# Side-chain replacements in a minibinder against ribosomal protein uS9

The starting design was a 93-residue minibinder that lay with its second and third helices against the target, the bacterial small ribosomal subunit protein uS9. All structures and outcomes described here were computed, and none was measured.

Target sequence: MASRRPVYATGKRKEAVAKLWLIPGGTGKEDINGRGMLDYFGRESLIILIKQPLVAAELEGKFDIKANLLGGGKSGQAGALRLAIARALVKHNPELKPLMRQNGFLTRDAREVERKKYGQPKARKRFQFSKR

Starting binder: DKLLRYLKRQLEELKEEMKKRGASSSEIRLFRWAEYIFAVIVAHGGHHHHHHDDDDDDDDDDDDDSRHDELKQLVRFMRSIIRRLRESLRRRQ

Structure prediction before any mutation:
Amino acid sequence: MASRRPVYATGKRKEAVAKLWLIPGGTGKEDINGRGMLDYFGRESLIILIKQPLVAAELEGKFDIKANLLGGGKSGQAGALRLAIARALVKHNPELKPLMRQNGFLTRDAREVERKKYGQPKARKRFQFSKR
Amino acid sequence: DKLLRYLKRQLEELKEEMKKRGASSSEIRLFRWAEYIFAVIVAHGGHHHHHHDDDDDDDDDDDDDSRHDELKQLVRFMRSIIRRLRESLRRRQ
Repeated sequence: MASRRPVYATGKRKEAVAKLWLIPGGTGKEDINGRGMLDYFGRESLIILIKQPLVAAELEGKFDIKANLLGGGKSGQAGALRLAIARALVKHNPELKPLMRQNGFLTRDAREVERKKYGQPKARKRFQFSKR
Repeated sequence: DKLLRYLKRQLEELKEEMKKRGASSSEIRLFRWAEYIFAVIVAHGGHHHHHHDDDDDDDDDDDDDSRHDELKQLVRFMRSIIRRLRESLRRRQ
């Protein structure tokens, strides 16, 4: 009898892509491109950011993490992996979706930066004439 | 600097409160996370010397912005954990 099926999810940030298998009932094992997480990423700040969804959900240590990361730099890959983890947690337990959204773990990087600075600094904000 | 001193004080106050009242395993785990994050924030800031005297020819701002953003995210995360800890301890009064 298989103990737990992996929950698969992906995440992207800039050029980085993360393919994640989150395995319930694990011992906290972490395999990133065949290496340990700290060994792969090289700095603890990235590890903390990657694990934010798990810590926020109080599920750290409850899953094994296996991921294949491609493209971009380590910072982008960490963001991609964090998004993948948040998606996998929601897939595993949909009740976690509001928590993940409240913390901003389900949003990809903001890419729309060019329009606001030029022609319309303030004319675009929630334009409300309806009622005062 | 002022933010780091404030965060350190918050950790010390939480530690004393948990010591006096006891803490659940969940609260202990969150506190350990807050301590760990703080240590990383301090190491990040102590390693970074942001006072280069108006050396604005430097165009590695992308890497500096990335590390600065990492620091901001760590601080935000630590503060959220402290808030959750305070709320959890308050409910047990």

From helix 2, the binder's W33, Y36, I37 and V40 gathered around target I48. From helix 3, L74 and F77 met the same target helix, between S45 and V55. Salt bridges flanked this patch, joining binder E70 to target R43 and binder R84 to target E58.

## Step 1: S88R

Note on S88R: predicted binding went up. The serine, on helix 3, had made no lasting contact, whereas arginine formed a salt bridge with target E58. Its length and charge probably suited that acidic loop residue, although binder S26 lost its hydrogen bond there. This design became the running best.

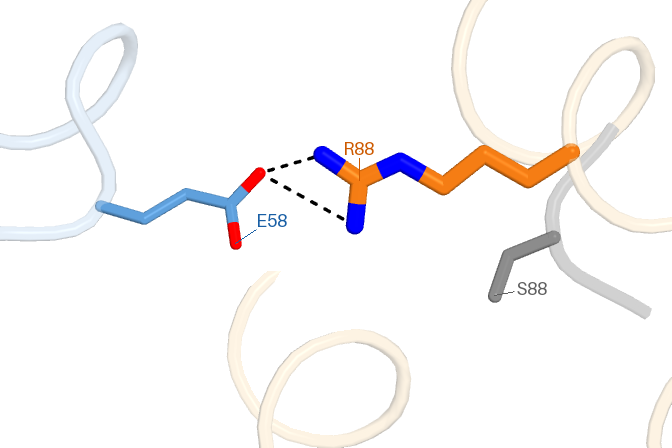
S88R beside target E58, with the old side chain gray, the new one orange and the target blue. Here and below, any dashes link polar atoms that lie close in one sampled model; a bond that most other predictions lack is treated as absent in the text.

## Step 2: E70F+Q73M+F77N

With E70F+Q73M+F77N, predicted binding came out far weaker than for the running best. On helix 3, F70 gave up the salt bridge to target R43, and M73 the hydrogen bond to target R82. N77 bonded to target Q52 but left I48 and V55, and the binder moved. No single replacement could be blamed.

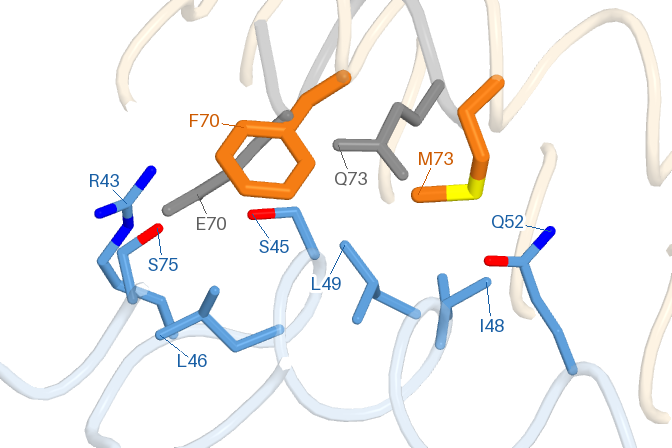
E70F and Q73M near target R43, S45, L49 and Q52.

## Step 3: Y36W

The Y36W variant brought no predicted gain or loss. Like tyrosine, tryptophan rested against target E44 and I48, and it added a hydrogen bond to E44. Either aromatic ring apparently served, and Y36 stayed.

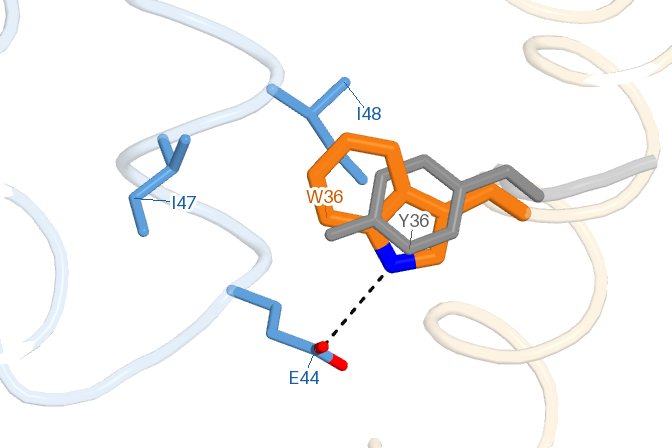
Y36W with target E44, I47 and I48.

## Step 4: Q73M

Note on Q73M: predicted binding stayed put. Methionine kept the contact with target L49 and reached Q52, but lost the hydrogen bond to R82 as the binder shifted. That bond seemed dispensable, and this replacement alone did not reproduce the fall in step 2.

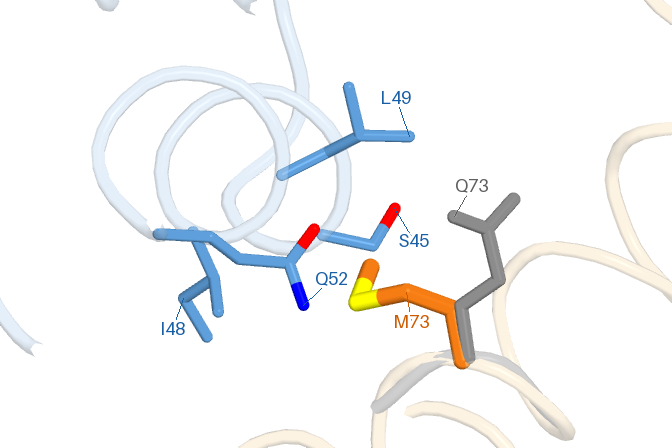
Q73M near target L49 and Q52, with the old binder laid onto the new pose.

## Step 5: R88Y

With R88Y, predicted binding came out about equal to the running best. Tyrosine lay against target E58 and replaced the salt bridge with a hydrogen bond. Reaching E58 with a donor therefore seemed to matter more than carrying a charge. R88 was retained.

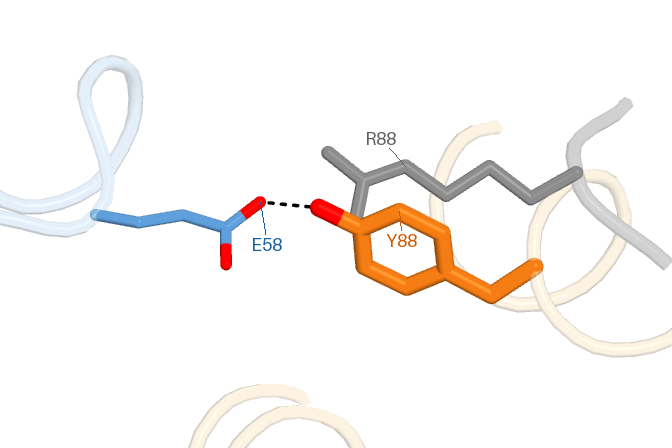
R88Y beside target E58.

## Step 6: Y36D+E70K+L74M

The Y36D+E70K+L74M variant was predicted to bind far worse. D36 traded aromatic contact with target I48 for a negative charge beside target E44. K70 lost the bridge to target R43 and bonded to S75, while M74 only grazed the surface that leucine had covered. The binder shifted, and any of these changes could have contributed.

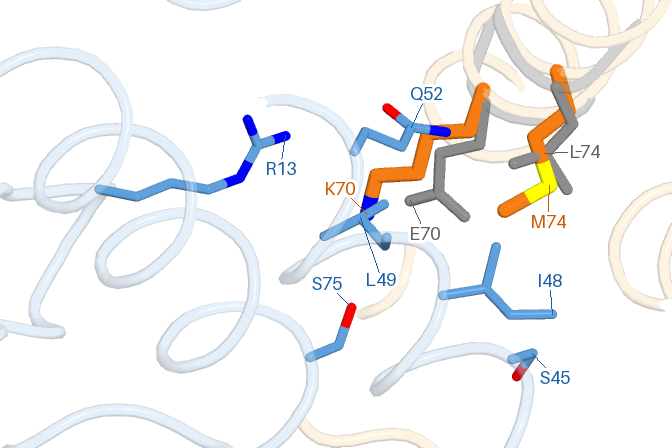
E70K and L74M near target S45, I48, L49 and S75, with the old binder laid onto the new pose.

## Step 7: L74Q

Note on L74Q: predicted binding dropped sharply. Leucine had nestled against target S45, I48 and L49, but glutamine left I48 and merely brushed S45, L49 and Q52. The binder moved, and its E70 and Q73 also lost nonpolar contacts. A polar amide was probably a poor match for this largely hydrophobic site.

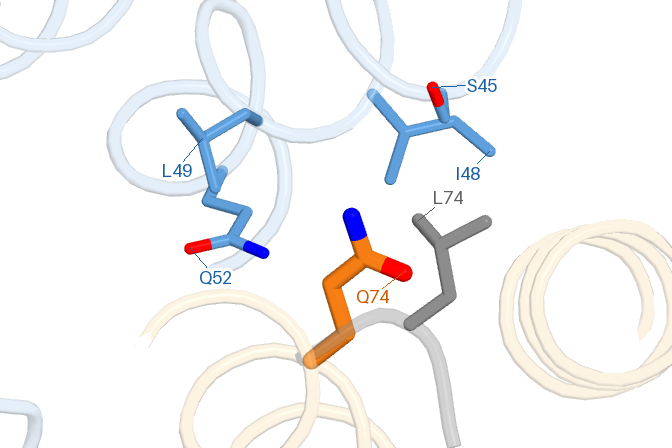
L74Q with target S45, I48, L49 and Q52.

## Step 8: Y36R+E70R+F77R

With Y36R+E70R+F77R, predicted binding came out far weaker than for the running best. R36 gained a salt bridge to target E44 but left I48, R70 brought a positive charge near target R43, and R77 touched only target Q52. In the shifted pose, the new bridge apparently could not offset the combined losses, which included both aromatic rings.

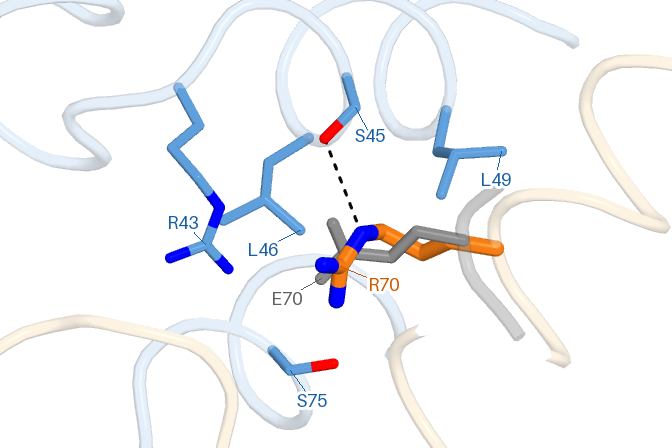
E70R with target R43, S45, L46 and L49.

## Step 9: L74F

The L74F variant was predicted to bind worse. Phenylalanine still met target S45, I48 and L49, but binder E70 lost its bridge to target R43 and its contact with L46, and binder Q73 left target L49. The ring may have been too bulky for its neighbours to stay seated.

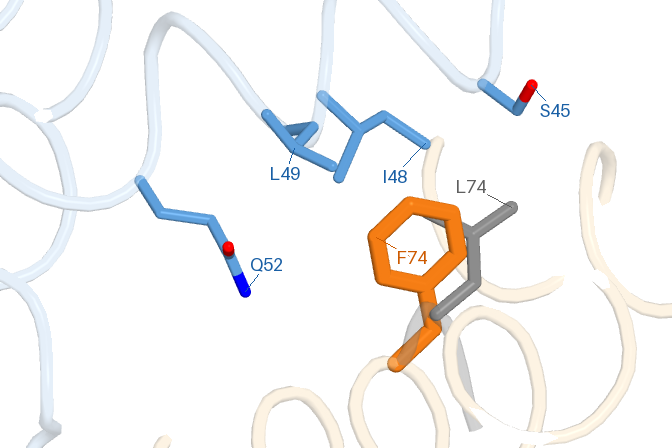
L74F with target S45, I48, L49 and Q52.

## Step 10: E70R

Note on E70R: predicted binding held level. The salt bridge to target R43 gave way to a pairing of like charges, and the binder shifted. Arginine nevertheless preserved the hydrogen bond to target S45 and the contacts with L46 and L49. Those may have mattered more than charge, which suggested that the fall in step 8 involved the other replacements. E70 stayed.

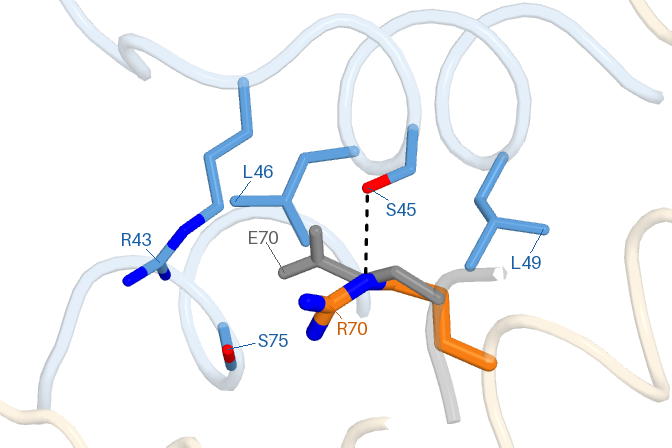
E70R with target R43, S45, L46, L49 and S75.

## Step 11: F77T

With F77T, predicted binding came out weaker than for the running best. The ring had spanned target I48, Q52 and V55, whereas threonine offered only a hydrogen bond to Q52. As with N77 and R77, the lost nonpolar coverage was a likely cost, here seen in isolation.

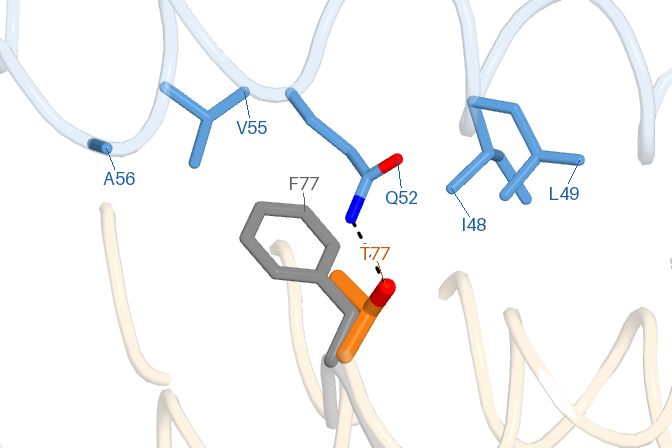
F77T with target I48, Q52 and V55.

## Step 12: L30Y

The L30Y variant lowered predicted binding. On helix 2, leucine had leaned against target E58, and tyrosine added a hydrogen bond to it. However, binder R84 lost both its bridge to E58 and its bond to the backbone of target A56. The larger residue may have crowded out a more useful partner.

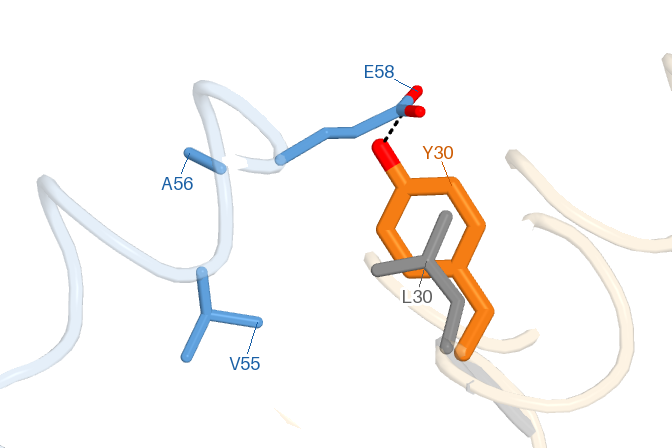
L30Y with target V55, A56 and E58.

## Step 13: L30V+F77M+R84L

Note on L30V+F77M+R84L: predicted binding went down. V30 scarcely reached target E58, and L84 lost arginine's hold on target A56 and E58. M77 kept the ring's partners, though the binder shifted. The loss of the R84 bonds echoed step 12, but its share of the effect was not isolated.

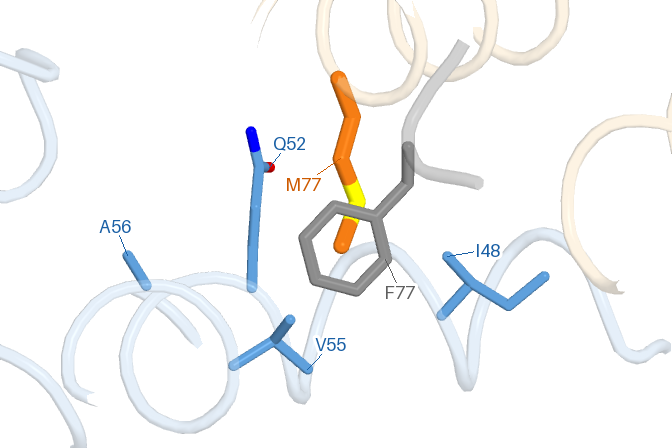
F77M with target I48, Q52, V55 and A56.

## Step 14: Q73K

With Q73K, predicted binding came out about equal to the running best. Lysine stayed against target L49, lost the bond to R82 and placed its charge near target R13. As in step 4, the position appeared forgiving, and Q73 was retained.

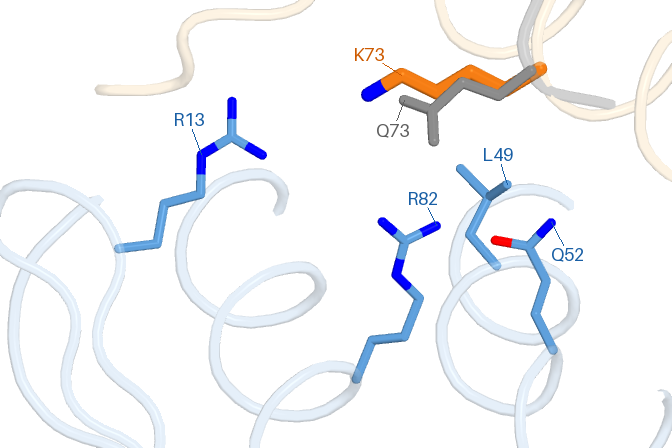
Q73K with target R13, L49, Q52 and R82.

## Step 15: E70G

The E70G variant was predicted to bind worse. Glycine lost the interactions with target R43, S45 and L46 and hardly reached L49. Since arginine had been tolerated, the position seemed to need a long side chain more than a particular charge. Glycine may also have loosened helix 3.

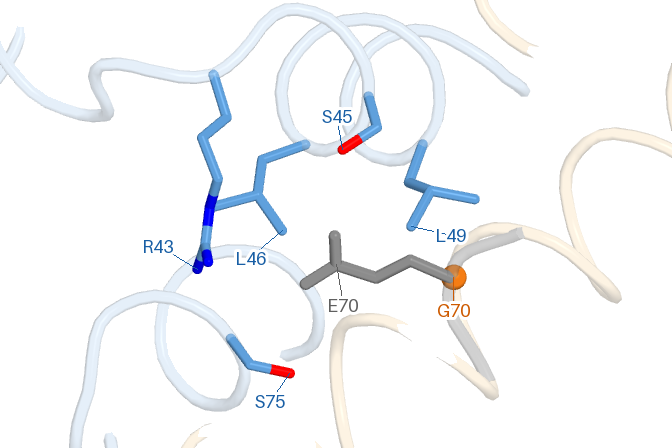
E70G with target R43, S45, L46 and L49.

## Step 16: I41V+H44E+L74I

Note on I41V+H44E+L74I: predicted binding went up. At binder position 44, on helix 2, histidine had only skimmed target S45. Glutamate hydrogen-bonded to that serine and to the backbone of target E44 and S45. A carboxylate is well suited to the exposed backbone NH groups at the start of a helix, which could explain the gain.

I74 kept leucine's partners, and position 41 remained out of contact. As the binder shifted, its Y36 bonded to target E44 and its F77 reached target A56, while its E70 lost the bond to target S45. No replacement was tested alone, and all three passed into the new running best.

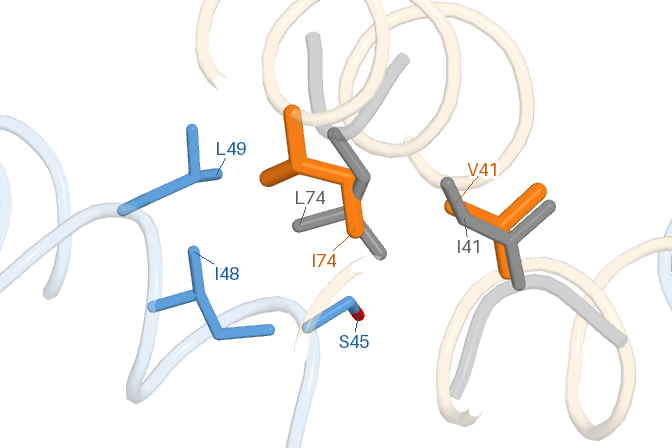
L74I and I41V with target S45, I48 and L49, the old binder laid onto the new pose.

## Step 17: L3V

With L3V, predicted binding came out about equal to the running best. Neither side chain at this helix 1 position made steady contact with the target. The pose changed without evident benefit, and L3 stayed.

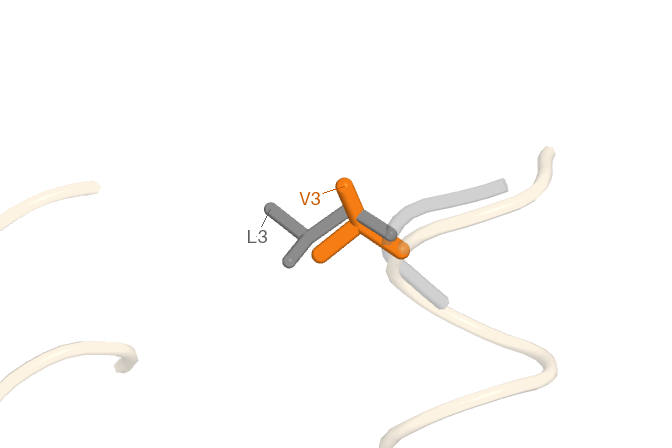
L3V, with no target residue close enough to be drawn.

## Step 18: L3V+D53H+Q73D

The L3V+D53H+Q73D variant showed no predicted gain or loss. Binder position 3 and loop position 53 remained off the interface. D73 left target L49 but formed a salt bridge with R82 and a hydrogen bond to Q52 in a shifted pose. Even a complementary charge brought no evident advantage, and the set was not kept.

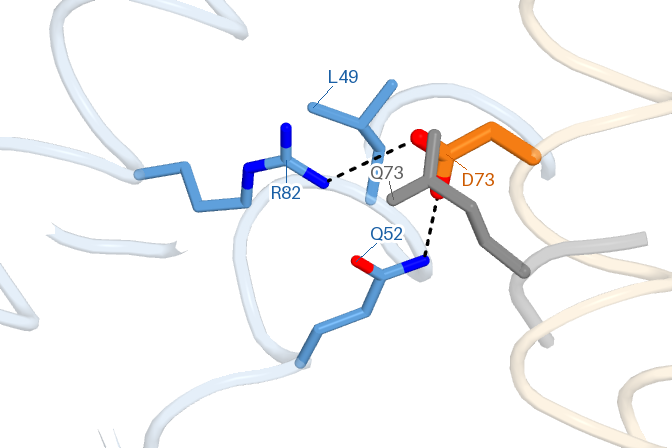
Q73D with target L49, Q52 and R82.

## Step 19: W33A+D64V+Q73L

Note on W33A+D64V+Q73L: predicted binding went down. Tryptophan had covered target K51, V55 and E60, whereas alanine only grazed V55. Position 64 made no steady contact before or after, L73 kept target L49 but lost R82, and the binder shifted. Given the earlier tolerance at position 73, removing the large ring was the likeliest cause, though it was not isolated.

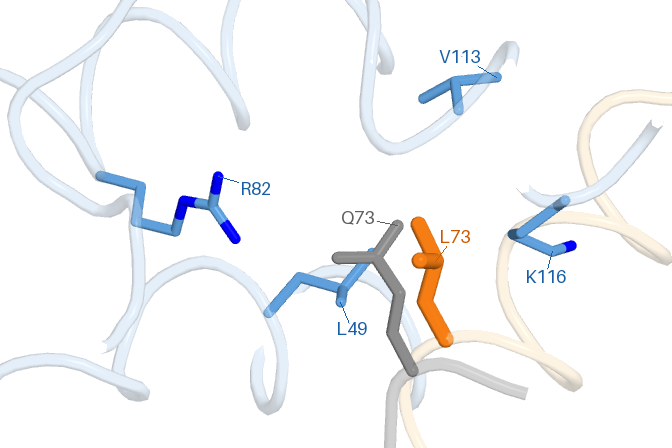
Q73L with target L49, R82, V113 and K116.

## The final design

The best design overall came from step 16. It carried I41V+H44E+L74I+S88R and was predicted to bind better than the start, with a confidently modelled interface.

Final binder: DKLLRYLKRQLEELKEEMKKRGASSSEIRLFRWAEYIFAVVVAEGGHHHHHHDDDDDDDDDDDDDSRHDELKQIVRFMRSIIRRLRERLRRRQ

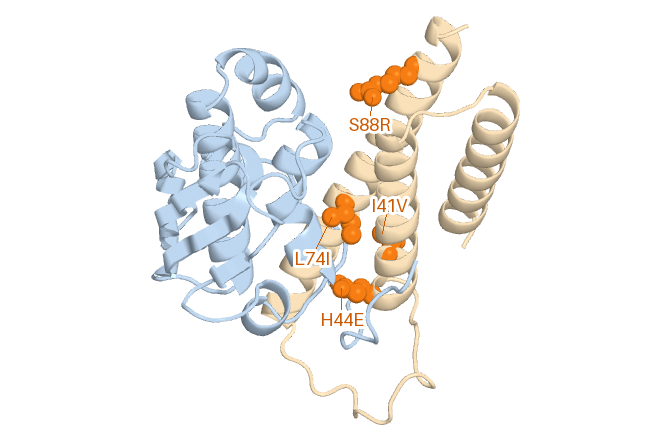
The final complex, with the target pale blue, the binder pale orange and the side chains that differ from the start as orange spheres.

## What this target wants from a binder

The predictions favored nonpolar coverage of target I48, L49 and V55. Binder position 74 did best with leucine or isoleucine, and position 77 with a large hydrophobic side chain such as phenylalanine. Aromatic rings at 33 and 36 completed the patch alongside I37 and V40, although those rings were only removed in combinations.

Around the patch, the models favored a long side chain at binder position 70, arginine at 84, and arginine or tyrosine at 88 to reach target E58. Glutamate at binder position 44, facing the start of the target helix, belonged to the best combination. Position 73 accepted varied chemistry.

The predictions disfavored glutamine or a bulky ring at binder position 74, small polar residues at 77, glycine at 70 and tyrosine at 30. New hydrogen bonds and salt bridges generally did not compensate for uncovering the hydrophobic centre.